# Nanobody substitutions against a Vibrio cupin domain-containing protein

The target is a cupin domain-containing protein from Vibrio: MLTDEFLHNLEQADLRESYEGIRYASFDFGGGFTQGYMLFEPQKVLPKFSFHQSISLLILEGHAELTIDQHNHLLRASDLYVIPADKVFSLENVSGKYRLKILLTSEQPIDFGIRWIH

The starting nanobody, numbered sequentially along its chain, is: QVQLVESGGGLVQAGGSLRLSCAASGFTLSESVTWWYRQAPGKEREWVAAITSTNDRTWYADSVKGRFTISRDNAKNTVYLQMNSLKPEDTAVYYCNVDLYNDDGSYDDYWGQGTQVTVSA

Structures and outcomes are computed rather than measured, with each substitution's effect inferred from a modelled interface.

## V33F/D99Y

Problem: What happens with aromatic rings at nanobody positions 33 in CDR1 and 99 in CDR3?

Solution: Predicted affinity decreases sharply. Originally, V33 rests against target H63, while D99 hydrogen-bonds to H63 and forms a salt bridge with target R76. The variant cannot be placed reliably, so crowding by the rings is only a possible cause.

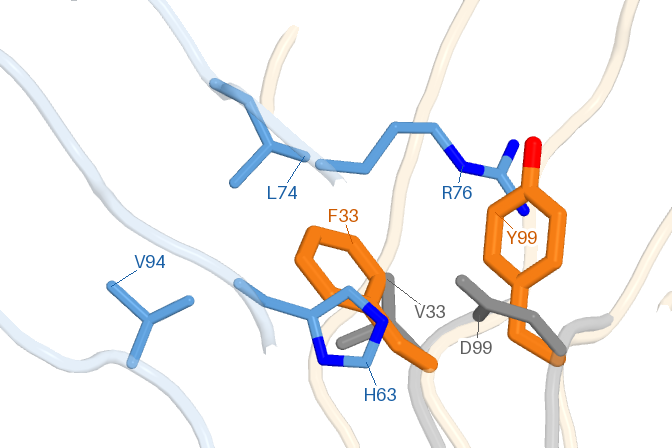
V33F/D99Y overlaid on the earlier pose near target H63 and R76, with old side chains gray, new ones orange and target residues blue. These views use one predicted model apiece and draw its polar contacts as dashes; some don't hold up in repeat predictions, and the text doesn't count them.

## T54H/D99N

Problem: How does histidine in CDR2 combine with a neutral amide at position 99?

Solution: The pair is expected to hurt badly. It puts at risk T54's hydrogen bond to target Q43 and removes the charge that D99 offers target R76. Without a dependable model of the complex, the cause stays unclear.

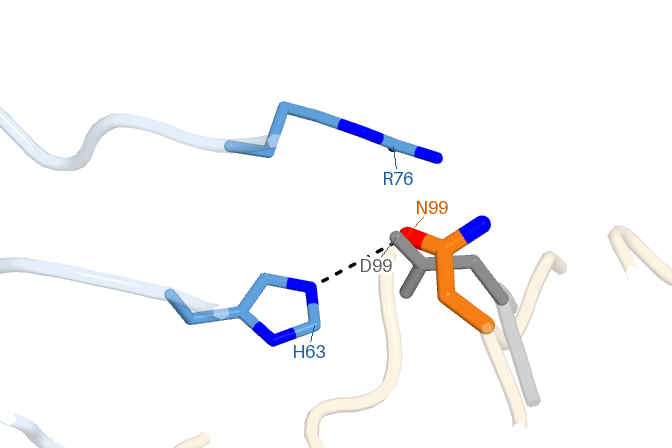
D99N beside target H63 and R76.

## V33E/W35F/N97W

Problem: What follows from an acid and a smaller ring in CDR1, plus tryptophan in CDR3?

Solution: Predicted binding is greatly reduced. In the starting design, V33 and W35 meet target H63, W35 also covers target L74 and R76, and N97 hydrogen-bonds to R76. Reshaping this cluster may spoil its fit, though the new arrangement is uncertain.

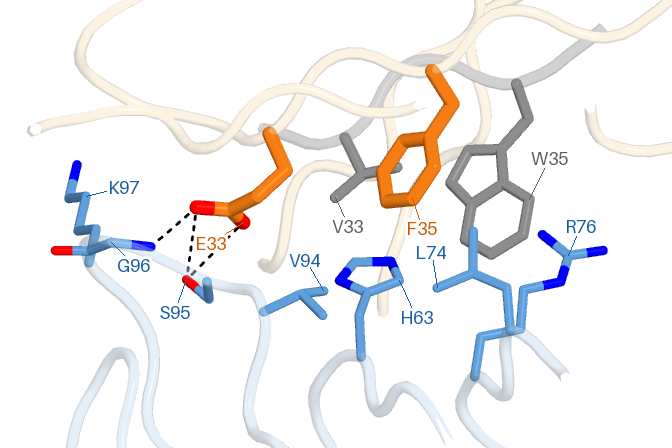
V33E/W35F near target H63, L74 and R76.

## E31W/V33I

Problem: How do two larger, more hydrophobic CDR1 side chains fare?

Solution: Predicted affinity increases, and this design becomes the running best. W31, like the glutamate, only grazes target K97 and Y98, and I33 stays against target H63. Nanobody T54 trades its bond to target Q43 for contact with G96. Isoleucine may fill the space better, but neither substitution is tested alone.

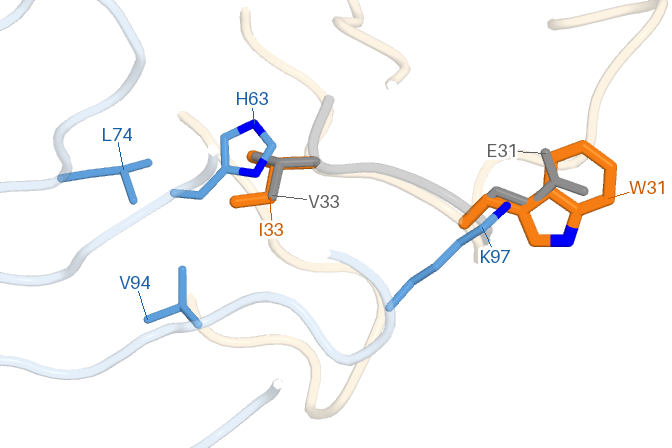
E31W/V33I with target H63, L74, V94 and K97.

## L29N/W31E/D99N

Problem: What if glutamate returns to position 31, with asparagines at 29 in CDR1 and 99 in CDR3?

Solution: Predicted binding is greatly improved, and all three substitutions join I33 in the running best. The nanobody shifts, and E31 now hydrogen-bonds to target S95 and the backbone of G96 and K97, a loop that plausibly suits a carboxylate. N99 loses the salt bridge to target R76 but keeps its bond to H63, which nanobody Y101 now also hydrogen-bonds. Position 29 makes no lasting contact either way. The credit cannot be divided, but D99N evidently fares differently in different company.

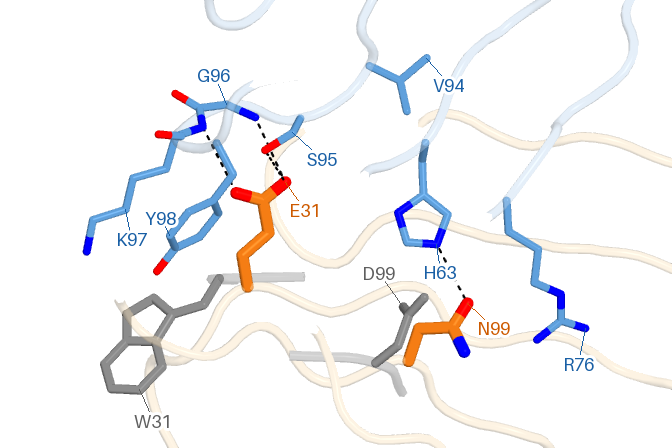
W31E/D99N with target H63, R76 and the stretch from V94 to Y98.

## Y101F/Y107L/D109W

Problem: How does CDR3 respond to three less polar side chains?

Solution: The set is predicted to be very harmful. It removes the groups that hydrogen-bond Y101 to target H63 and Y107 to the backbone of target G62 and A77, along with D109's charge opposite R76. These losses may explain why no convincing complex emerges.

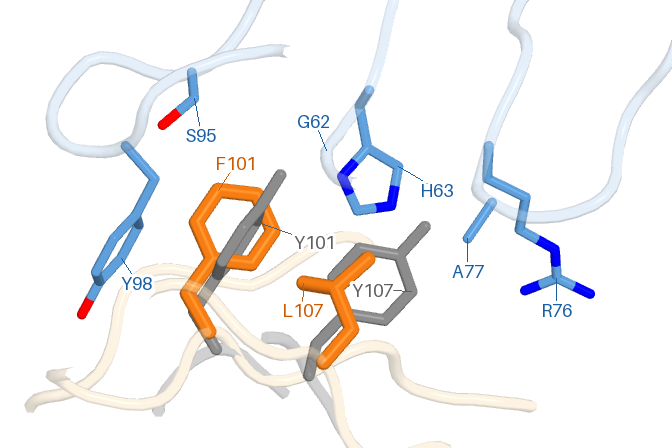
Y101F/Y107L near target G62, H63, A77 and Y98.

## R57K/W59K

Problem: What do two lysines do in CDR2?

Solution: Predicted affinity is much lower. In the running best, R57 forms salt bridges with target E65 and E92, while W59 bonds to E65 and lies across N72, L74 and V94. Lysine offers positive charge but probably cannot replace that broad ring. The variant's placement is unresolved.

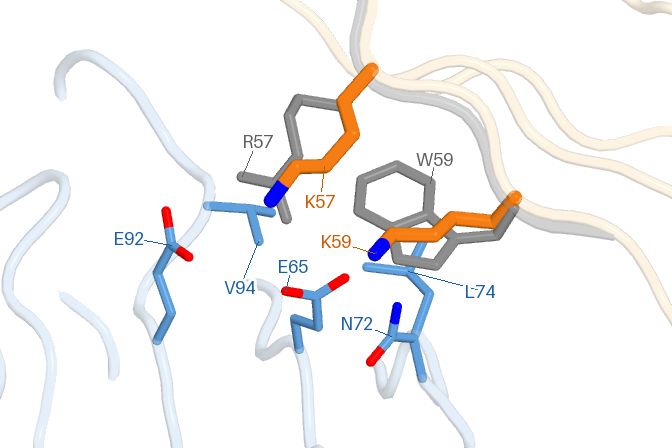
R57K/W59K overlaid on the earlier pose near target E65, L74, E92 and V94.

## E31D/R57K/N99Y

Problem: What comes of charge-preserving substitutions in CDR1 and CDR2 alongside tyrosine in CDR3?

Solution: Together they are expected to hurt severely. The shorter D31 may not reach the target's S95 loop, K57 may pair differently with target E65 and E92, and Y99 may crowd target H63. No trustworthy structure distinguishes these possibilities.

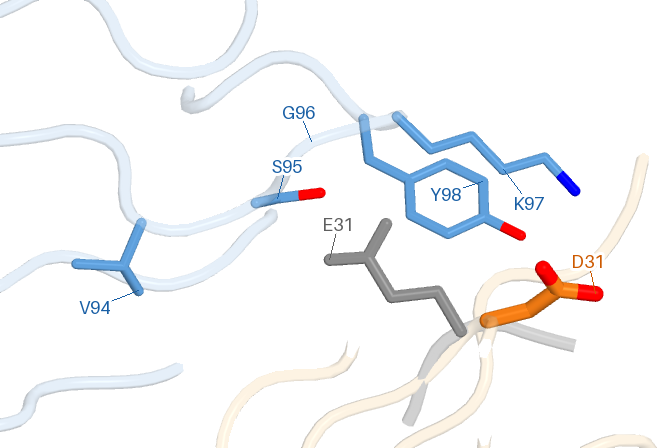
E31D beside target S95, G96, K97 and Y98.

## N102M/G105K

Problem: What is the effect of methionine and lysine in the middle of CDR3?

Solution: Predicted affinity decreases steeply. Both original residues only brush the target, yet nanobody Y101 loses its contact with target G62 and its bond to the H63 backbone. The glycine or asparagine may support the loop shape that positions Y101.

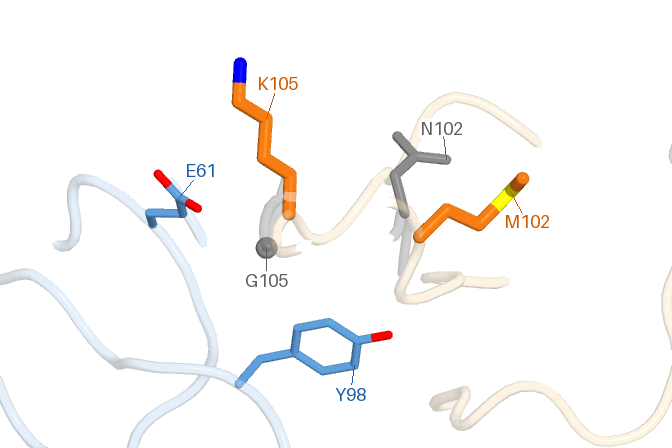
N102M/G105K near target E61 and Y98.

## E31R/R57T/Y101E

Problem: What happens when a charge changes in each CDR?

Solution: Predicted binding is strongly reduced. The design gives up the carboxylate at the target's S95 loop, the arginine paired with target E65 and E92, and the ring against target G62, H63 and Y98. Any of these could matter, and the new contacts cannot be determined.

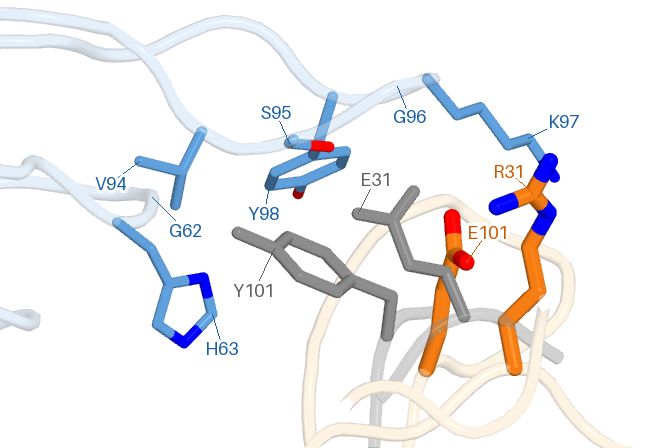
E31R/Y101E with target G62, H63, S95 and Y98.

## I33P/N55T/D109N

Problem: How do proline in CDR1, threonine in CDR2 and asparagine in CDR3 work together?

Solution: They are predicted to be highly harmful. Beforehand, I33 touches target H63, N55 skims target Q43 and V94, and D109 pairs with target R76. Proline may distort the backbone, and N109 cannot form a salt bridge, but the model is too uncertain to assign a cause.

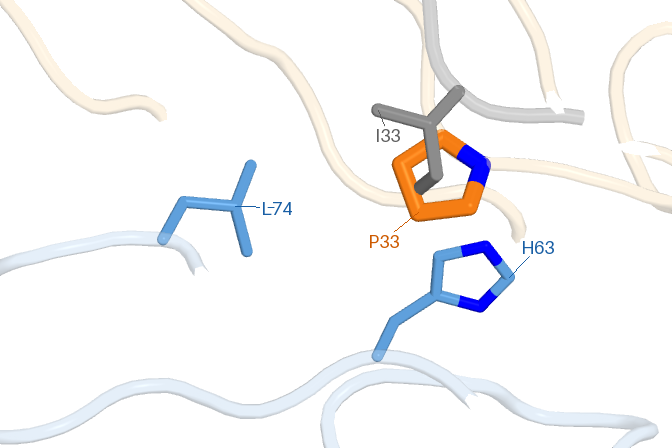
I33P beside target H63 and L74.

## R57K/Y101P/S106R

Problem: What if lysine at 57 accompanies proline and arginine in CDR3?

Solution: Predicted affinity is far lower. K57 keeps the salt bridges to target E65 and E92, which suggests the trouble lies elsewhere. P101 retains only its contact with target Y98, and R106 finds no stable partner. The nanobody shifts, and its E31 loses bonds to target S95 and G96.

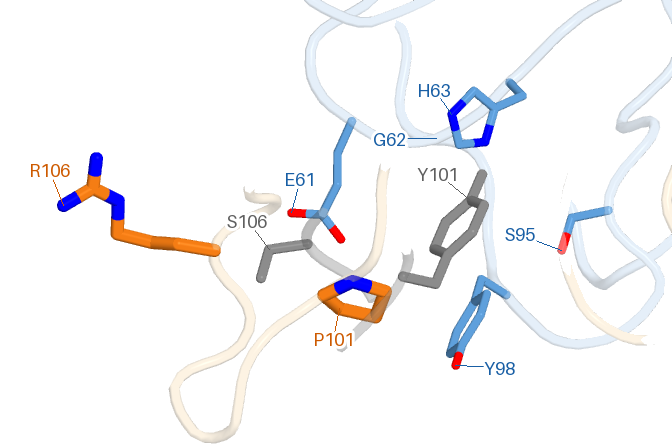
Y101P/S106R near target E61, G62, H63 and Y98.

## W35E/D103L

Problem: What results from adding an acid in CDR1 and removing one in CDR3?

Solution: The exchange is expected to hurt considerably. E35 gains a salt bridge with target R76 but loses tryptophan's contact with L74, while nanobody Y37 and N97 each lose an interaction with R76. Position 103 remains peripheral. A new charge pair apparently cannot offset the disrupted surroundings.

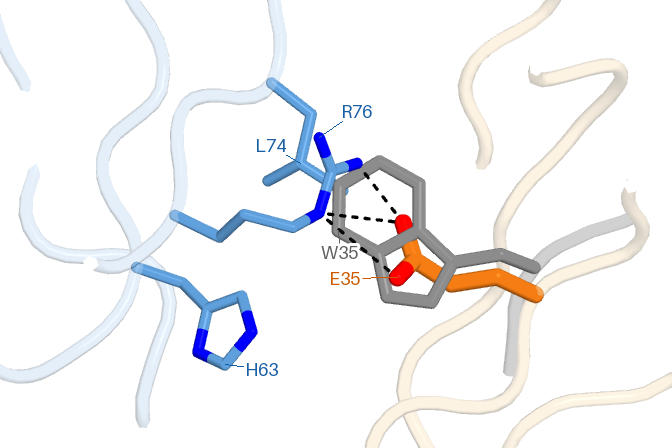
W35E with target H63, L74 and R76.

## E31Y/N99Q

Problem: How do a ring at position 31 and a longer amide at 99 compare with the running best?

Solution: Predicted binding is reduced, though less drastically than in the preceding design. Q99 preserves the bond to target H63. Y31 still lies against target S95 and Y98 but makes none of glutamate's hydrogen bonds to that loop, which is the likelier cost.

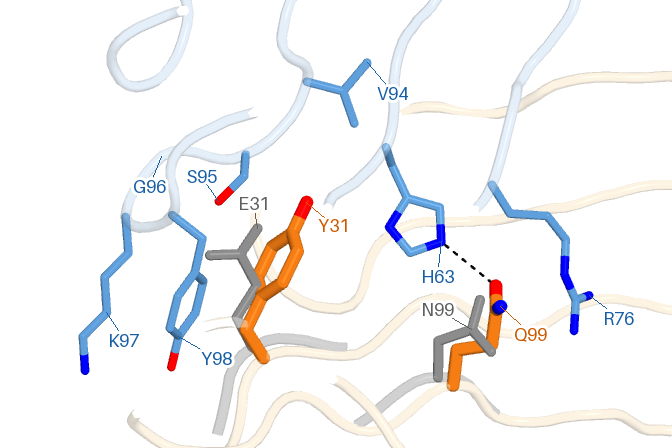
E31Y/N99Q near target H63, R76, S95 and Y98.

## R57Y/Y101W/S106F

Problem: What do three aromatic substitutions across CDR2 and CDR3 bring?

Solution: Predicted affinity decreases greatly. Y57 lacks the charge that complements target E65 and E92, and W101 lacks tyrosine's hydroxyl near target H63. F106 adds bulk where serine scarcely reaches target E61. These explanations are tentative because the variant has no reliable binding geometry.

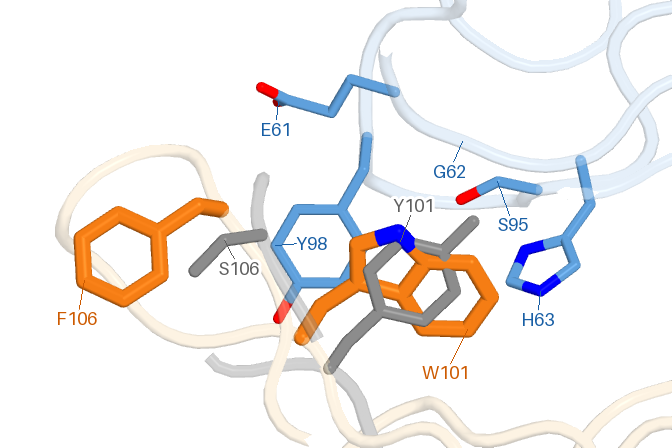
Y101W/S106F near target E61, H63 and Y98.

## N55Y/Y101F/S106L

Problem: What if CDR2 gains a tyrosine while CDR3 sheds two hydroxyls?

Solution: This combination is predicted to be very harmful. Y55 gains a hydrogen bond to target Q43, and L106 makes no consistent contact. F101 stays against target H63 and Y98 but no longer hydrogen-bonds to H63. The hydroxyl at 101 therefore seems important, although its effect is not isolated.

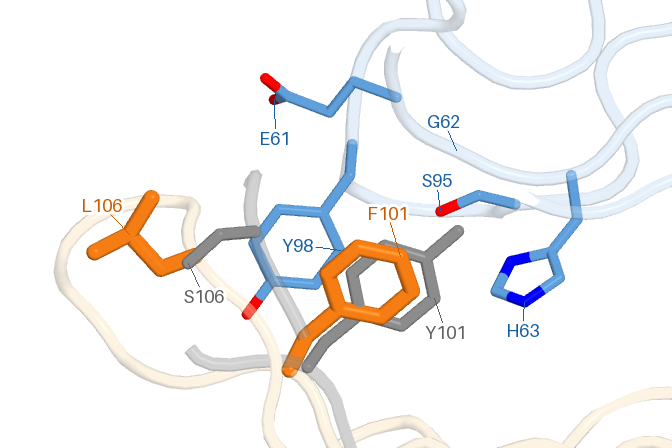
Y101F/S106L beside target E61, H63 and Y98.

## I33V/Y101K/Y107S

Problem: What happens when valine returns at 33, and lysine and serine replace two CDR3 tyrosines?

Solution: Predicted affinity is much lower. V33 still meets target H63. K101 gains a salt bridge with target E61 but leaves G62 and H63, and S107 loses the tyrosine's hold on target G62, H63 and A77. The missing tyrosines probably outweigh the new charge pair.

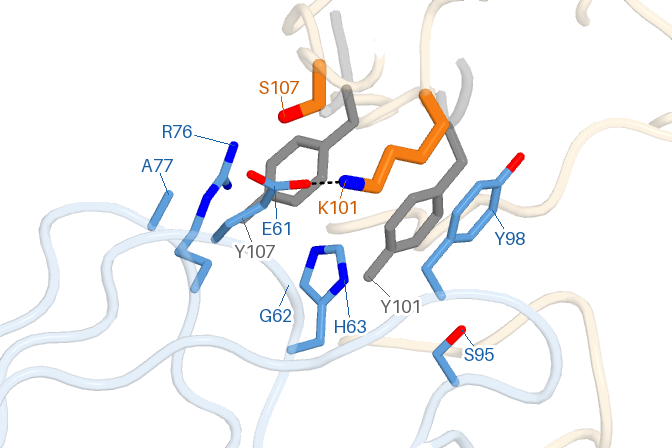
Y101K/Y107S with target E61, G62, H63 and A77.

## What this target wants from a binder

The best design overall comes from the L29N/W31E/D99N step. It differs from the start by L29N/V33I/D99N, and its predicted affinity is far higher.

Its sequence is: QVQLVESGGGLVQAGGSLRLSCAASGFTNSESITWWYRQAPGKEREWVAAITSTNDRTWYADSVKGRFTISRDNAKNTVYLQMNSLKPEDTAVYYCNVNLYNDDGSYDDYWGQGTQVTVSA

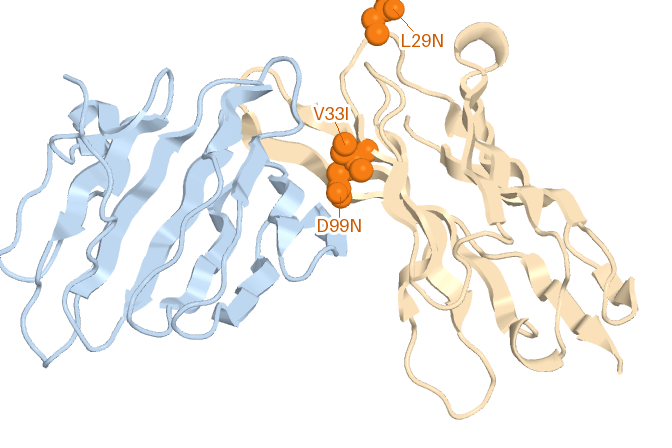
The final complex, with the target pale blue, the nanobody pale orange and the side chains of L29N/V33I/D99N as orange spheres.

The predictions favor surrounding target H63 with an aliphatic side chain at nanobody position 33, a small amide at 99, and tyrosines at 101 and 107 that supply both rings and hydrogen bonds. Target R76 is held by nanobody W35, Y37, N97 and the acidic D109. Glutamate at 31 suits the target loop from S95 to Y98. On the target's strands, the favored design sets a positive residue at 57 against E65 and E92, tryptophan at 59 over N72, L74 and V94, and framework aspartate 62 against H71.

The predictions disfavor designs that replace the nanobody's contacting tryptophans or tyrosines, put a ring at 99, or alter N102 and G105 together, and a new salt bridge or hydrogen bond does not rescue those that gain one. Because every design changes several residues, these preferences are firmer for combinations than for single positions.